We begin with a nanobody modelled against a phosphate ABC transporter substrate-binding protein from Undibacterium. Every structure and binding effect you will see is a prediction, and any could be mistaken.

Here is the target: MATIKTSYAVLLLVLSLSSNVCAYGQSSIAVVVNEKSEITSLSREELAAVYLGNLSSKVGTRELKPVDMEESETRDKFYQNLLGRSRNQMHAYWSRLVFTNRARPPKEYREEIIVDTLLANTSAIAYLPQSQVKPGMRVLLVIN

And here is the starting nanobody: EVQLVESGGGLVQAGGSLRLSCVASGILLSNLFLAWYRQPPGNERDWVATIITEIRLYADSVKGRFTVSRDNAKNTLYLQMNSLEPEDTATYYCWDEDNDIWGQGTLVTVSS

The predicted pose of the binder on its target:
């Protein structure tokens, strides 16, 4: 009787712990500039305008250079959470703008070199997992 | 057939207000990338405003005067235009970027 009661208590404890752990799996995306950048704040609307090809002209008075990742889960989350747009929707958007010669998409880099690219360029703005933020960066926004 | 139909244009005095509507049929406007453009007489089509999710973007020339909104129940995109200036005279078009569909346009004339 005591052994059976102990077994049920252990099972219930394990189930309780499993339920609580699931909430920690979400990652946040930090939007960053070089710490020497003249940009110290950016609204969500301004960020969207930059990544849509400087749709609103005044955000880029210092000519922010948006950096994109090559196709990745982090890139997909960034565009989905900021703009509600899928990979295919962003591709279609840029195909239309490039065809009309009105804007160029952000330059793409492999995920492993984003940090070095940002740190080397005071005009760059990038996004990356919040856990990958390094000294020398300023976080402007967090995209959930 | 998918259609966007603008309305609400007309002649208005400088300083006045006007609300444009863009009614959609054949698609739901919810969750779409939608925009207003305008074409002044003898000029190219210029971007005016965009609505994506909860993000609203405006050209610098209209910030603080124009408001873009969407009513999902009426399947309608709106442009509220306040403090109108003669330079706002143009044919206004709505655009569904996701499907690459334009409306036929509605003329706004602002007199001094």
């Amino acid at each position: 009787m005591a052994t059976i009661k102990t077994s049920y208590a252990v099972l219930l404890l394990v189930l309780s712990l499993s339920s609580n752990v699931c909430a920690y799996g979400q990652s946040s995306i930090a939007v960053v500039v070089n710490e020497k950048s003249e940009i110290t704040s950016l609204s969500r609307e301004e960020l969207a305008a930059v990544y849509l090809g400087n749709l609103s002209s005044k955000v880029g008075t210092r000519e922010l250079k948006p950096v994109d990742m090559e196709e990745s889960e982090t890139r997909d989350k960034f565009y989905q959470n900021l703009l509600g747009r899928s990979r295919n929707q962003m591709h279609a958007y840029w195909s239309r703008l490039v065809f009309t010669n009105r804007a160029r998409p952000p330059k793409e880099y492999r995920e492993e070199i984003i940090v070095d690219t940002l740190l080397a360029n005071t005009s760059a703005i990038a996004y990356l997992p919040q856990s990958q933020v390094k000294p020398g960066m300023r976080v402007l926004l967090v995209i959930n | 057939e998918v259609q966007l139909v603008e309305s609400g244009g007309g002649l208005v005095q400088a300083g006045g207000s006007l609300r444009l509507s863009c009614v959609a049929s054949g698609i739901l406007l919810s969750n779409l990338f939608l925009a207003w453009y305008r074409q002044p007489p003898g000029n190219e089509r210029d971007w005016v405003a965009t609505i994506i999710t909860e993000i609203r973007l405006y050209a610098d020339s209209v910030k603080g005067r124009f408001t873009v909104s969407r009513d999902n129940a009426k399947n309608t995109l709106y442009l509220q235009m306040n403090s109108l200036e003669p330079e706002d005279t143009a044919t206004y078009y709505c655009w569904d970027e996701d499907n690459d569909i334009w409306g036929q346009g509605t003329l706004v004339t602002v007199s001094s």

We number straight along each chain, without antibody numbering. The nanobody's CDR2 lays I52, I55 and L57 against helical target residues, including E45, A48, A49 and L83. In CDR1, F33 rests on the target's L52, R85 and Y93, while CDR3 offers E97, D98 and D100 to the target's R85 and R96. The framework reaches target residues L55, S56 and S57. Substitutions are always in the binder, and each candidate is built on and compared with the best design so far, the template.

Our first candidate is I52→Y/D98→S/N99→D/D100→R. In the template, I52 leans on target L83, D98 pairs with target R85 and hydrogen-bonds to Q89, N99 grazes target R96, and D100 forms a salt bridge with it. When binding to the target is assessed, this variant is predicted to bind far less strongly. No reliable pose emerges. Removing both salt bridges and placing an arginine beside target R96 could be costly, though we cannot separate the four substitutions.

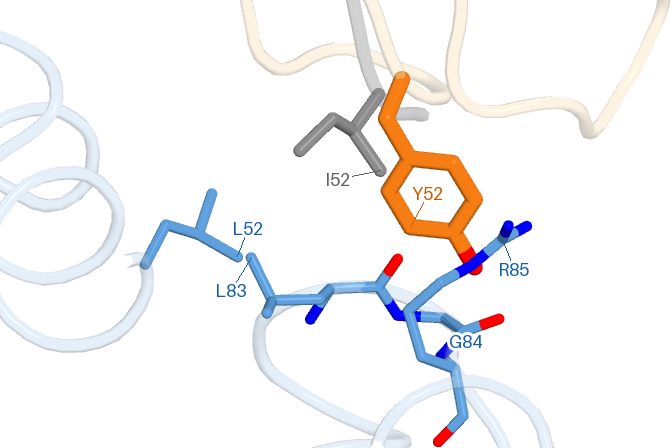
I52→Y is overlaid on the template's pose near target L52, L83 and R85, with the old side chain gray, the new one orange and target residues blue. Only one of the repeated predictions is pictured each time, with dashes for its possible hydrogen bonds; only those that persist from model to model count as bonds in the text.

Now take I52→L/L57→R/D98→G/D100→E. It revisits three of those positions and adds L57, which lies against target E45 and A49. Following these substitutions, the binder is expected to bind much more weakly. Again the model cannot place it with confidence. Glycine gives up the charge pair with target R85, and arginine may suit the alanine surface poorly, even with a glutamate nearby.

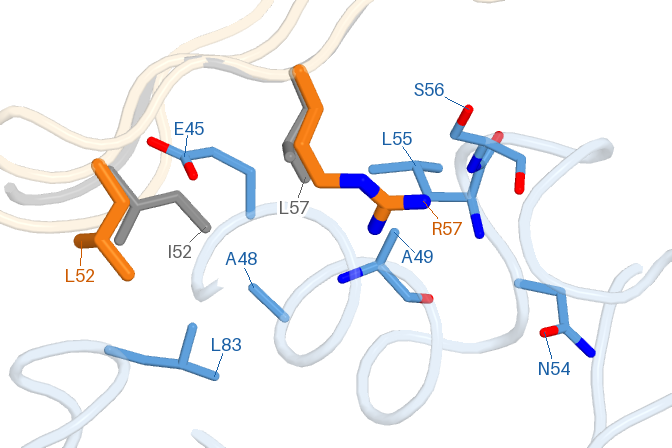
L57→R and I52→L are overlaid on the template's pose near target E45, A48, A49 and L83.

Next comes F33→L/E97→N. F33 touches target L52, R85 and Y93, while E97 touches Y93 and holds target R96 by a salt bridge and a backbone hydrogen bond. Basically, the pair pushes predicted binding upward, and becomes the template. Both new residues still meet Y93, and N97 keeps the backbone bond without the salt bridge. The binder's I52 now reaches target R85, and its Y37 reaches target R102. Smaller side chains may let the surfaces settle together, but neither substitution can take the credit alone.

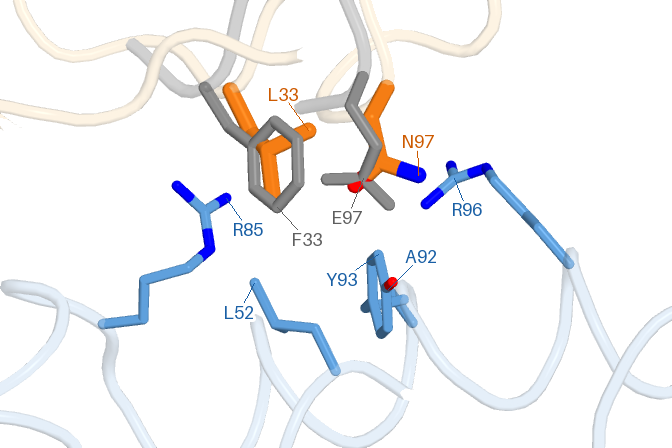
E97→N and F33→L are shown with target L52, R85, Y93 and R96.

Consider L57→Q, at a leucine that now covers target E45, A48 and A49. There is reason to expect that this makes binding far weaker. Glutamine hydrogen-bonds to target N54 and the backbone of E45 and still meets A49, but it leaves A48, and the binder's I55 slips off E45. New hydrogen bonds apparently do not repay the loss of a nonpolar cover over these alanines.

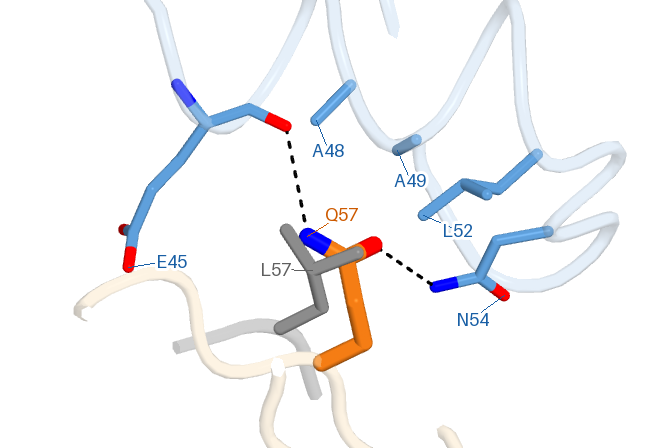
L57→Q is shown with target E45, A48, A49 and N54.

We turn to I52→V, where isoleucine sits against target L83 and R85. With this substitution, the binder may well bind more avidly, according to the model, so we carry it forward. Valine keeps both partners, while the binder's T53 gains contact with target L83 and its I55 with target R44. Trimming one carbon probably lets CDR2 nestle closer.

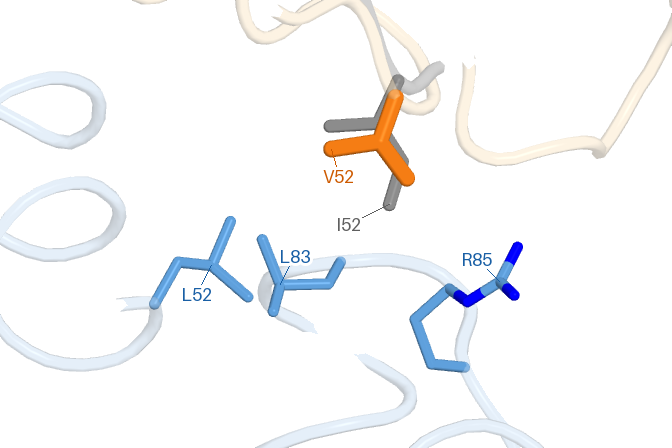
I52→V is shown with target L52, L83 and R85.

The next candidate is L32→E/N97→Y/N99→Y/D100→Y. L32 and N99 only brush target R85 and R96, respectively. N97 touches target Y93 and bonds to R96 through the backbone, and D100 pairs with R96. Assessed for binding, the variant is predicted to fall far below the template. It has no dependable pose. Three tyrosines may crowd CDR3, and one removes a salt bridge, but the blame cannot be assigned.

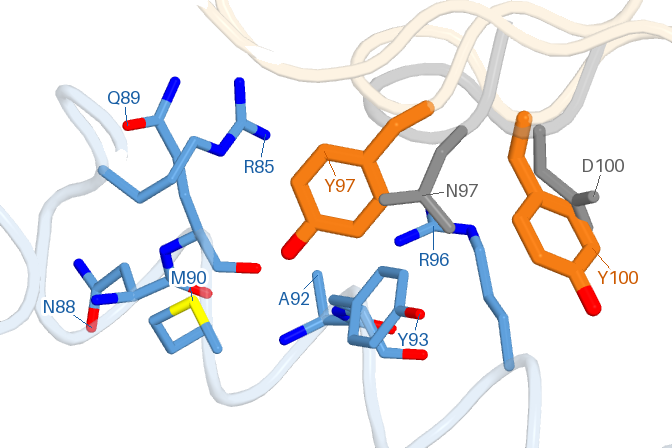
N97→Y and D100→Y are overlaid on the template's pose near target R85, Q89, Y93 and R96.

L32→E/W95→L/N97→S/N99→T changes three of the same residues, along with W95, which lies against target R96. Following this set, modelled binding is much weaker. The pose shifts: L95 and T99 have no lasting contact, S97 only skims target R96, and E32 only skims target R85. The binder's V52 and I55 also lose target R85 and R44, respectively. Shrinking the side chains around R96 plausibly loosens an anchor for the whole interface.

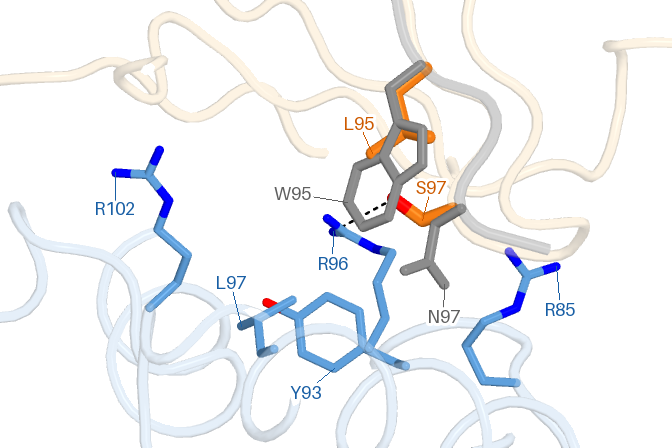
N97→S and W95→L are shown with target R85, Y93, R96 and L97.

What about D100→E by itself? The aspartate rests against target R96 and forms a salt bridge with it. Basically, this pushes computed binding downward. Glutamate keeps both interactions, and the binder's D60 even adds contact with target S56, so the contacts do not explain the drop. Perhaps the longer, more flexible side chain costs more to hold in place.

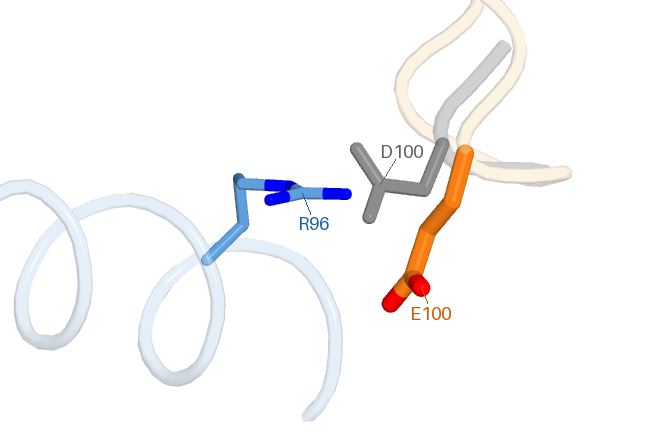
D100→E is shown with target R96.

Now we try T53→G/E54→D/N97→D/N99→Y. T53 leans on target L83, E54 and N99 are at the fringes of target E45 and R96, and N97 meets target Y93 and R96. We have reason to expect weaker binding from this combination. D97 keeps the old contacts and adds salt bridges to target R85 and R96. However, G53 hardly reaches L83, D54 and Y99 make no steady contact, and the binder's W47 loses target N54. The lost packing may outweigh the added charge pairs.

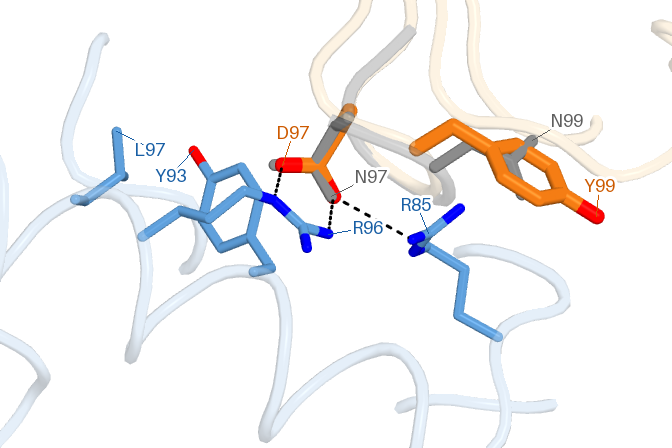
N97→D and N99→Y are shown with target R85, Y93 and R96.

L32→Y changes a single residue that makes only glancing contact with target R85. With it, the binder may well bind far less avidly in the prediction. The model finds no trustworthy pose, which so light a contact does not explain. A bulky ring might disturb CDR1 or crowd the target's loop.

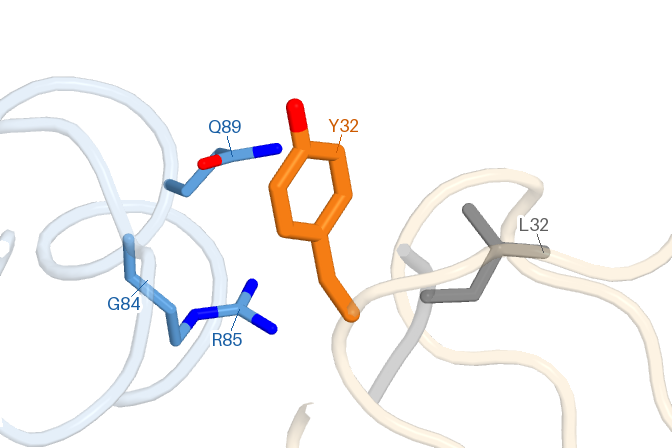
L32→Y is shown with target G84, R85 and Q89.

N99→H also alters a marginal contact, this time with target R96. When we assess binding, the variant is predicted to hold about as strongly as the template, which stays. Histidine likewise only grazes R96, suggesting that this side chain contributes little.

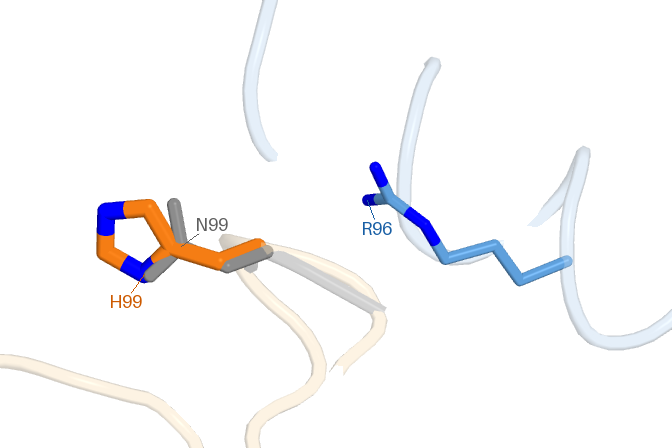
N99→H is shown with target R96.

Back in CDR2, I55→V replaces an isoleucine that spans target R44, E45 and A48. Following this substitution, the binder is expected to bind more weakly. Valine makes only faint contact with target A48, L82 and L83. The same trimming that helped at binder position 52 seems to leave this side chain too short for its helix.

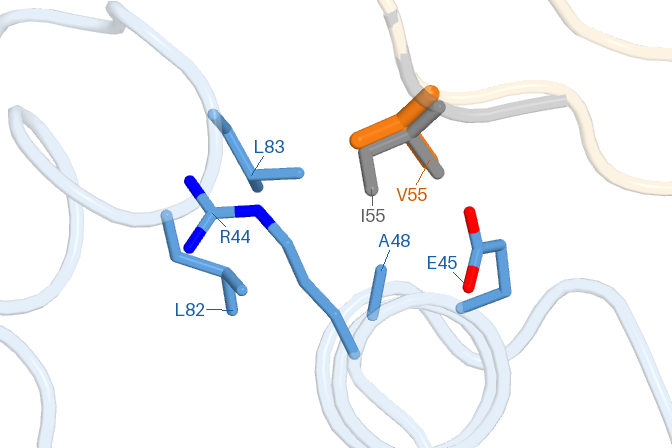
I55→V is shown with target R44, E45, A48, L82 and L83.

L57→V shortens the leucine over target E45, A48 and A49. Basically, it moves predicted binding almost nowhere, and we keep the template. Valine reaches the same residues. Set beside glutamine, this suggests that nonpolar character matters more here than exact length.

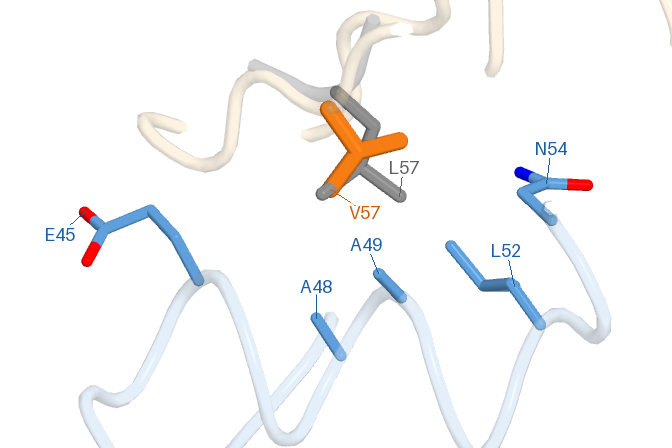
L57→V is shown with target E45, A48 and A49.

Then we have R56→K/L57→K/D98→R/D100→H. R56 brushes target E45, L57 covers it and the nearby alanines, and the aspartates pair with target R85 and R96. There is reason to expect that these substitutions make binding far weaker. No convincing pose is found. Likely contributors are a charge on the alanine patch and the loss of both acids, with R98 potentially repelling target R85.

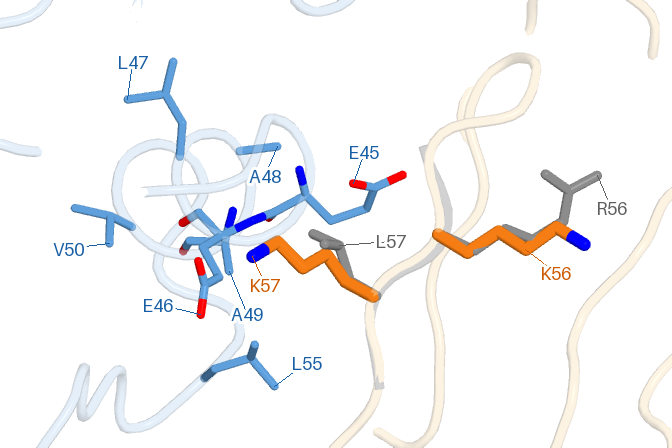
L57→K and R56→K are overlaid on the template's pose near target E45, A48 and A49.

T50→V changes a residue with no persistent target contact. With it, the modelled binder may well bind much as before, so the template stands. Valine just reaches target L55, while the binder's W47 loses target N54. These small changes may offset each other.

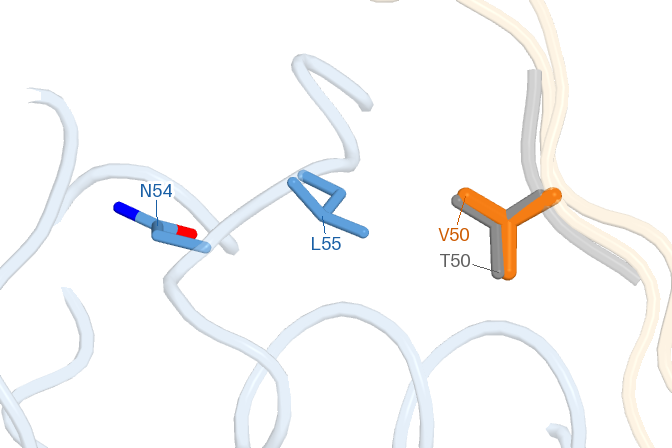
T50→V is shown with target N54 and L55.

In L29→I/R56→K, the leucine has no steady partner and the arginine only skims target E45. Assessed for binding, this variant is predicted to roughly match the template, and is not carried forward. I29 and K56 remain just as peripheral, which probably explains the tolerance. Elsewhere, the binder's R45 gains a backbone hydrogen bond to target R102, and its I55 loses target R44.

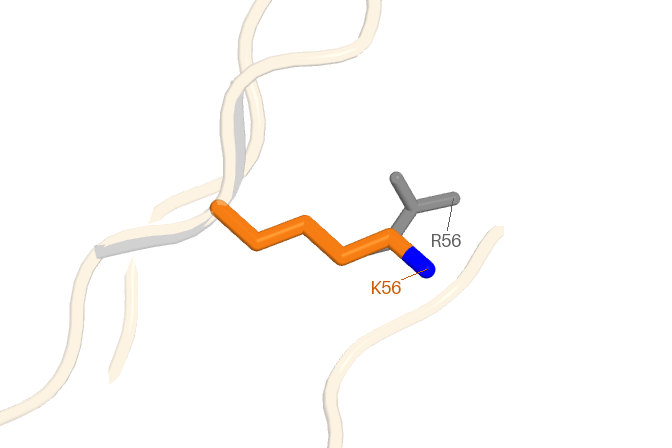
R56→K is shown, with no target residue close enough to draw.

Now consider L28→T/L29→I/L32→N/L57→I. L28 and L29 make no lasting target contact, L32 brushes target R85, and L57 covers target E45, A48 and A49. Following these substitutions, predicted binding is stronger, and this becomes the template. T28 and I29 stay off the target, N32 still brushes R85, and I57 rests on E45 and A49. The contacts offer no clear explanation. CDR1 may adopt a more suitable shape, or isoleucine may fit the helix better, but we cannot tell which.

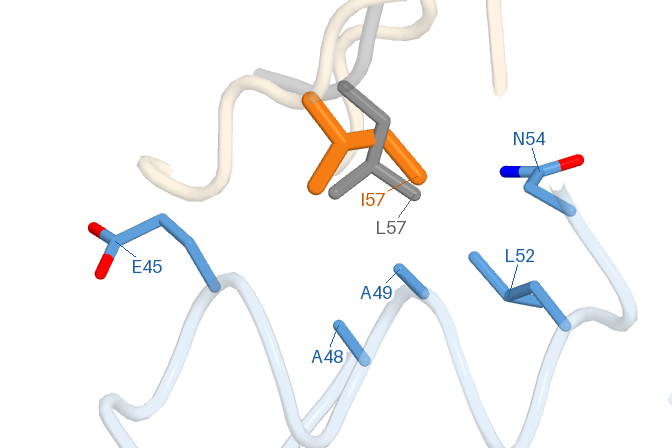
L57→I is shown with target E45, A48 and A49.

That candidate is our best overall. It carries L28→T/L29→I/L32→N/F33→L/I52→V/L57→I/E97→N, has a confidently modelled interface, and is predicted to bind far more strongly than the starting design.

Its sequence is: EVQLVESGGGLVQAGGSLRLSCVASGITISNNLLAWYRQPPGNERDWVATIVTEIRIYADSVKGRFTVSRDNAKNTLYLQMNSLEPEDTATYYCWDNDNDIWGQGTLVTVSS

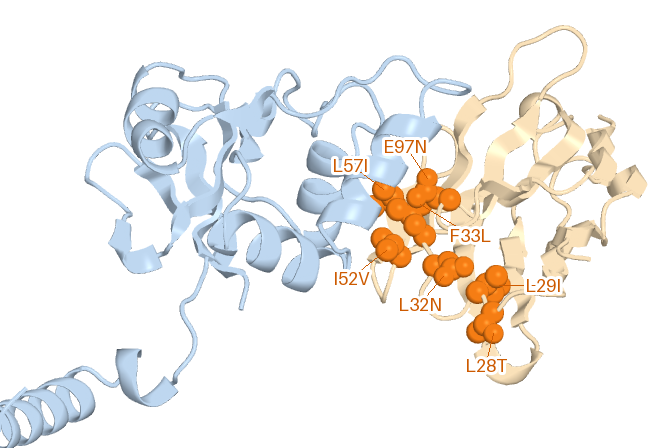
The whole final complex is shown with the target pale blue, the binder pale orange and side chains that differ from the start as orange spheres.

So what does this target want? The predictions favor fitted nonpolar side chains in the binder's CDR2: a compact valine at 52 against target L83 and R85, a full-length isoleucine at 55 against target E45 and A48, and isoleucine, leucine or valine at 57 over target E45 and A49.

Around the target's Y93, they favor the binder's L33 and N97 together. Target R96 is met by the binder's W95, N97, D98 and D100, and D98 also pairs with target R85 and hydrogen-bonds to Q89. Aspartate is preferred to glutamate at 100, although the final model shows it touching R96 without a salt bridge. The binder's framework residues Y37, W47 and W102 complete the interface against target T100, N54 and F99, respectively.

The predictions argue against a polar residue at binder position 57, a shorter one at 55 and a bulky ring at 32. They also disfavor replacing D98 and D100, although D98 only ever changes alongside other residues. Above all, they favor a close fit over extra hydrogen bonds or salt bridges that come at the expense of packing.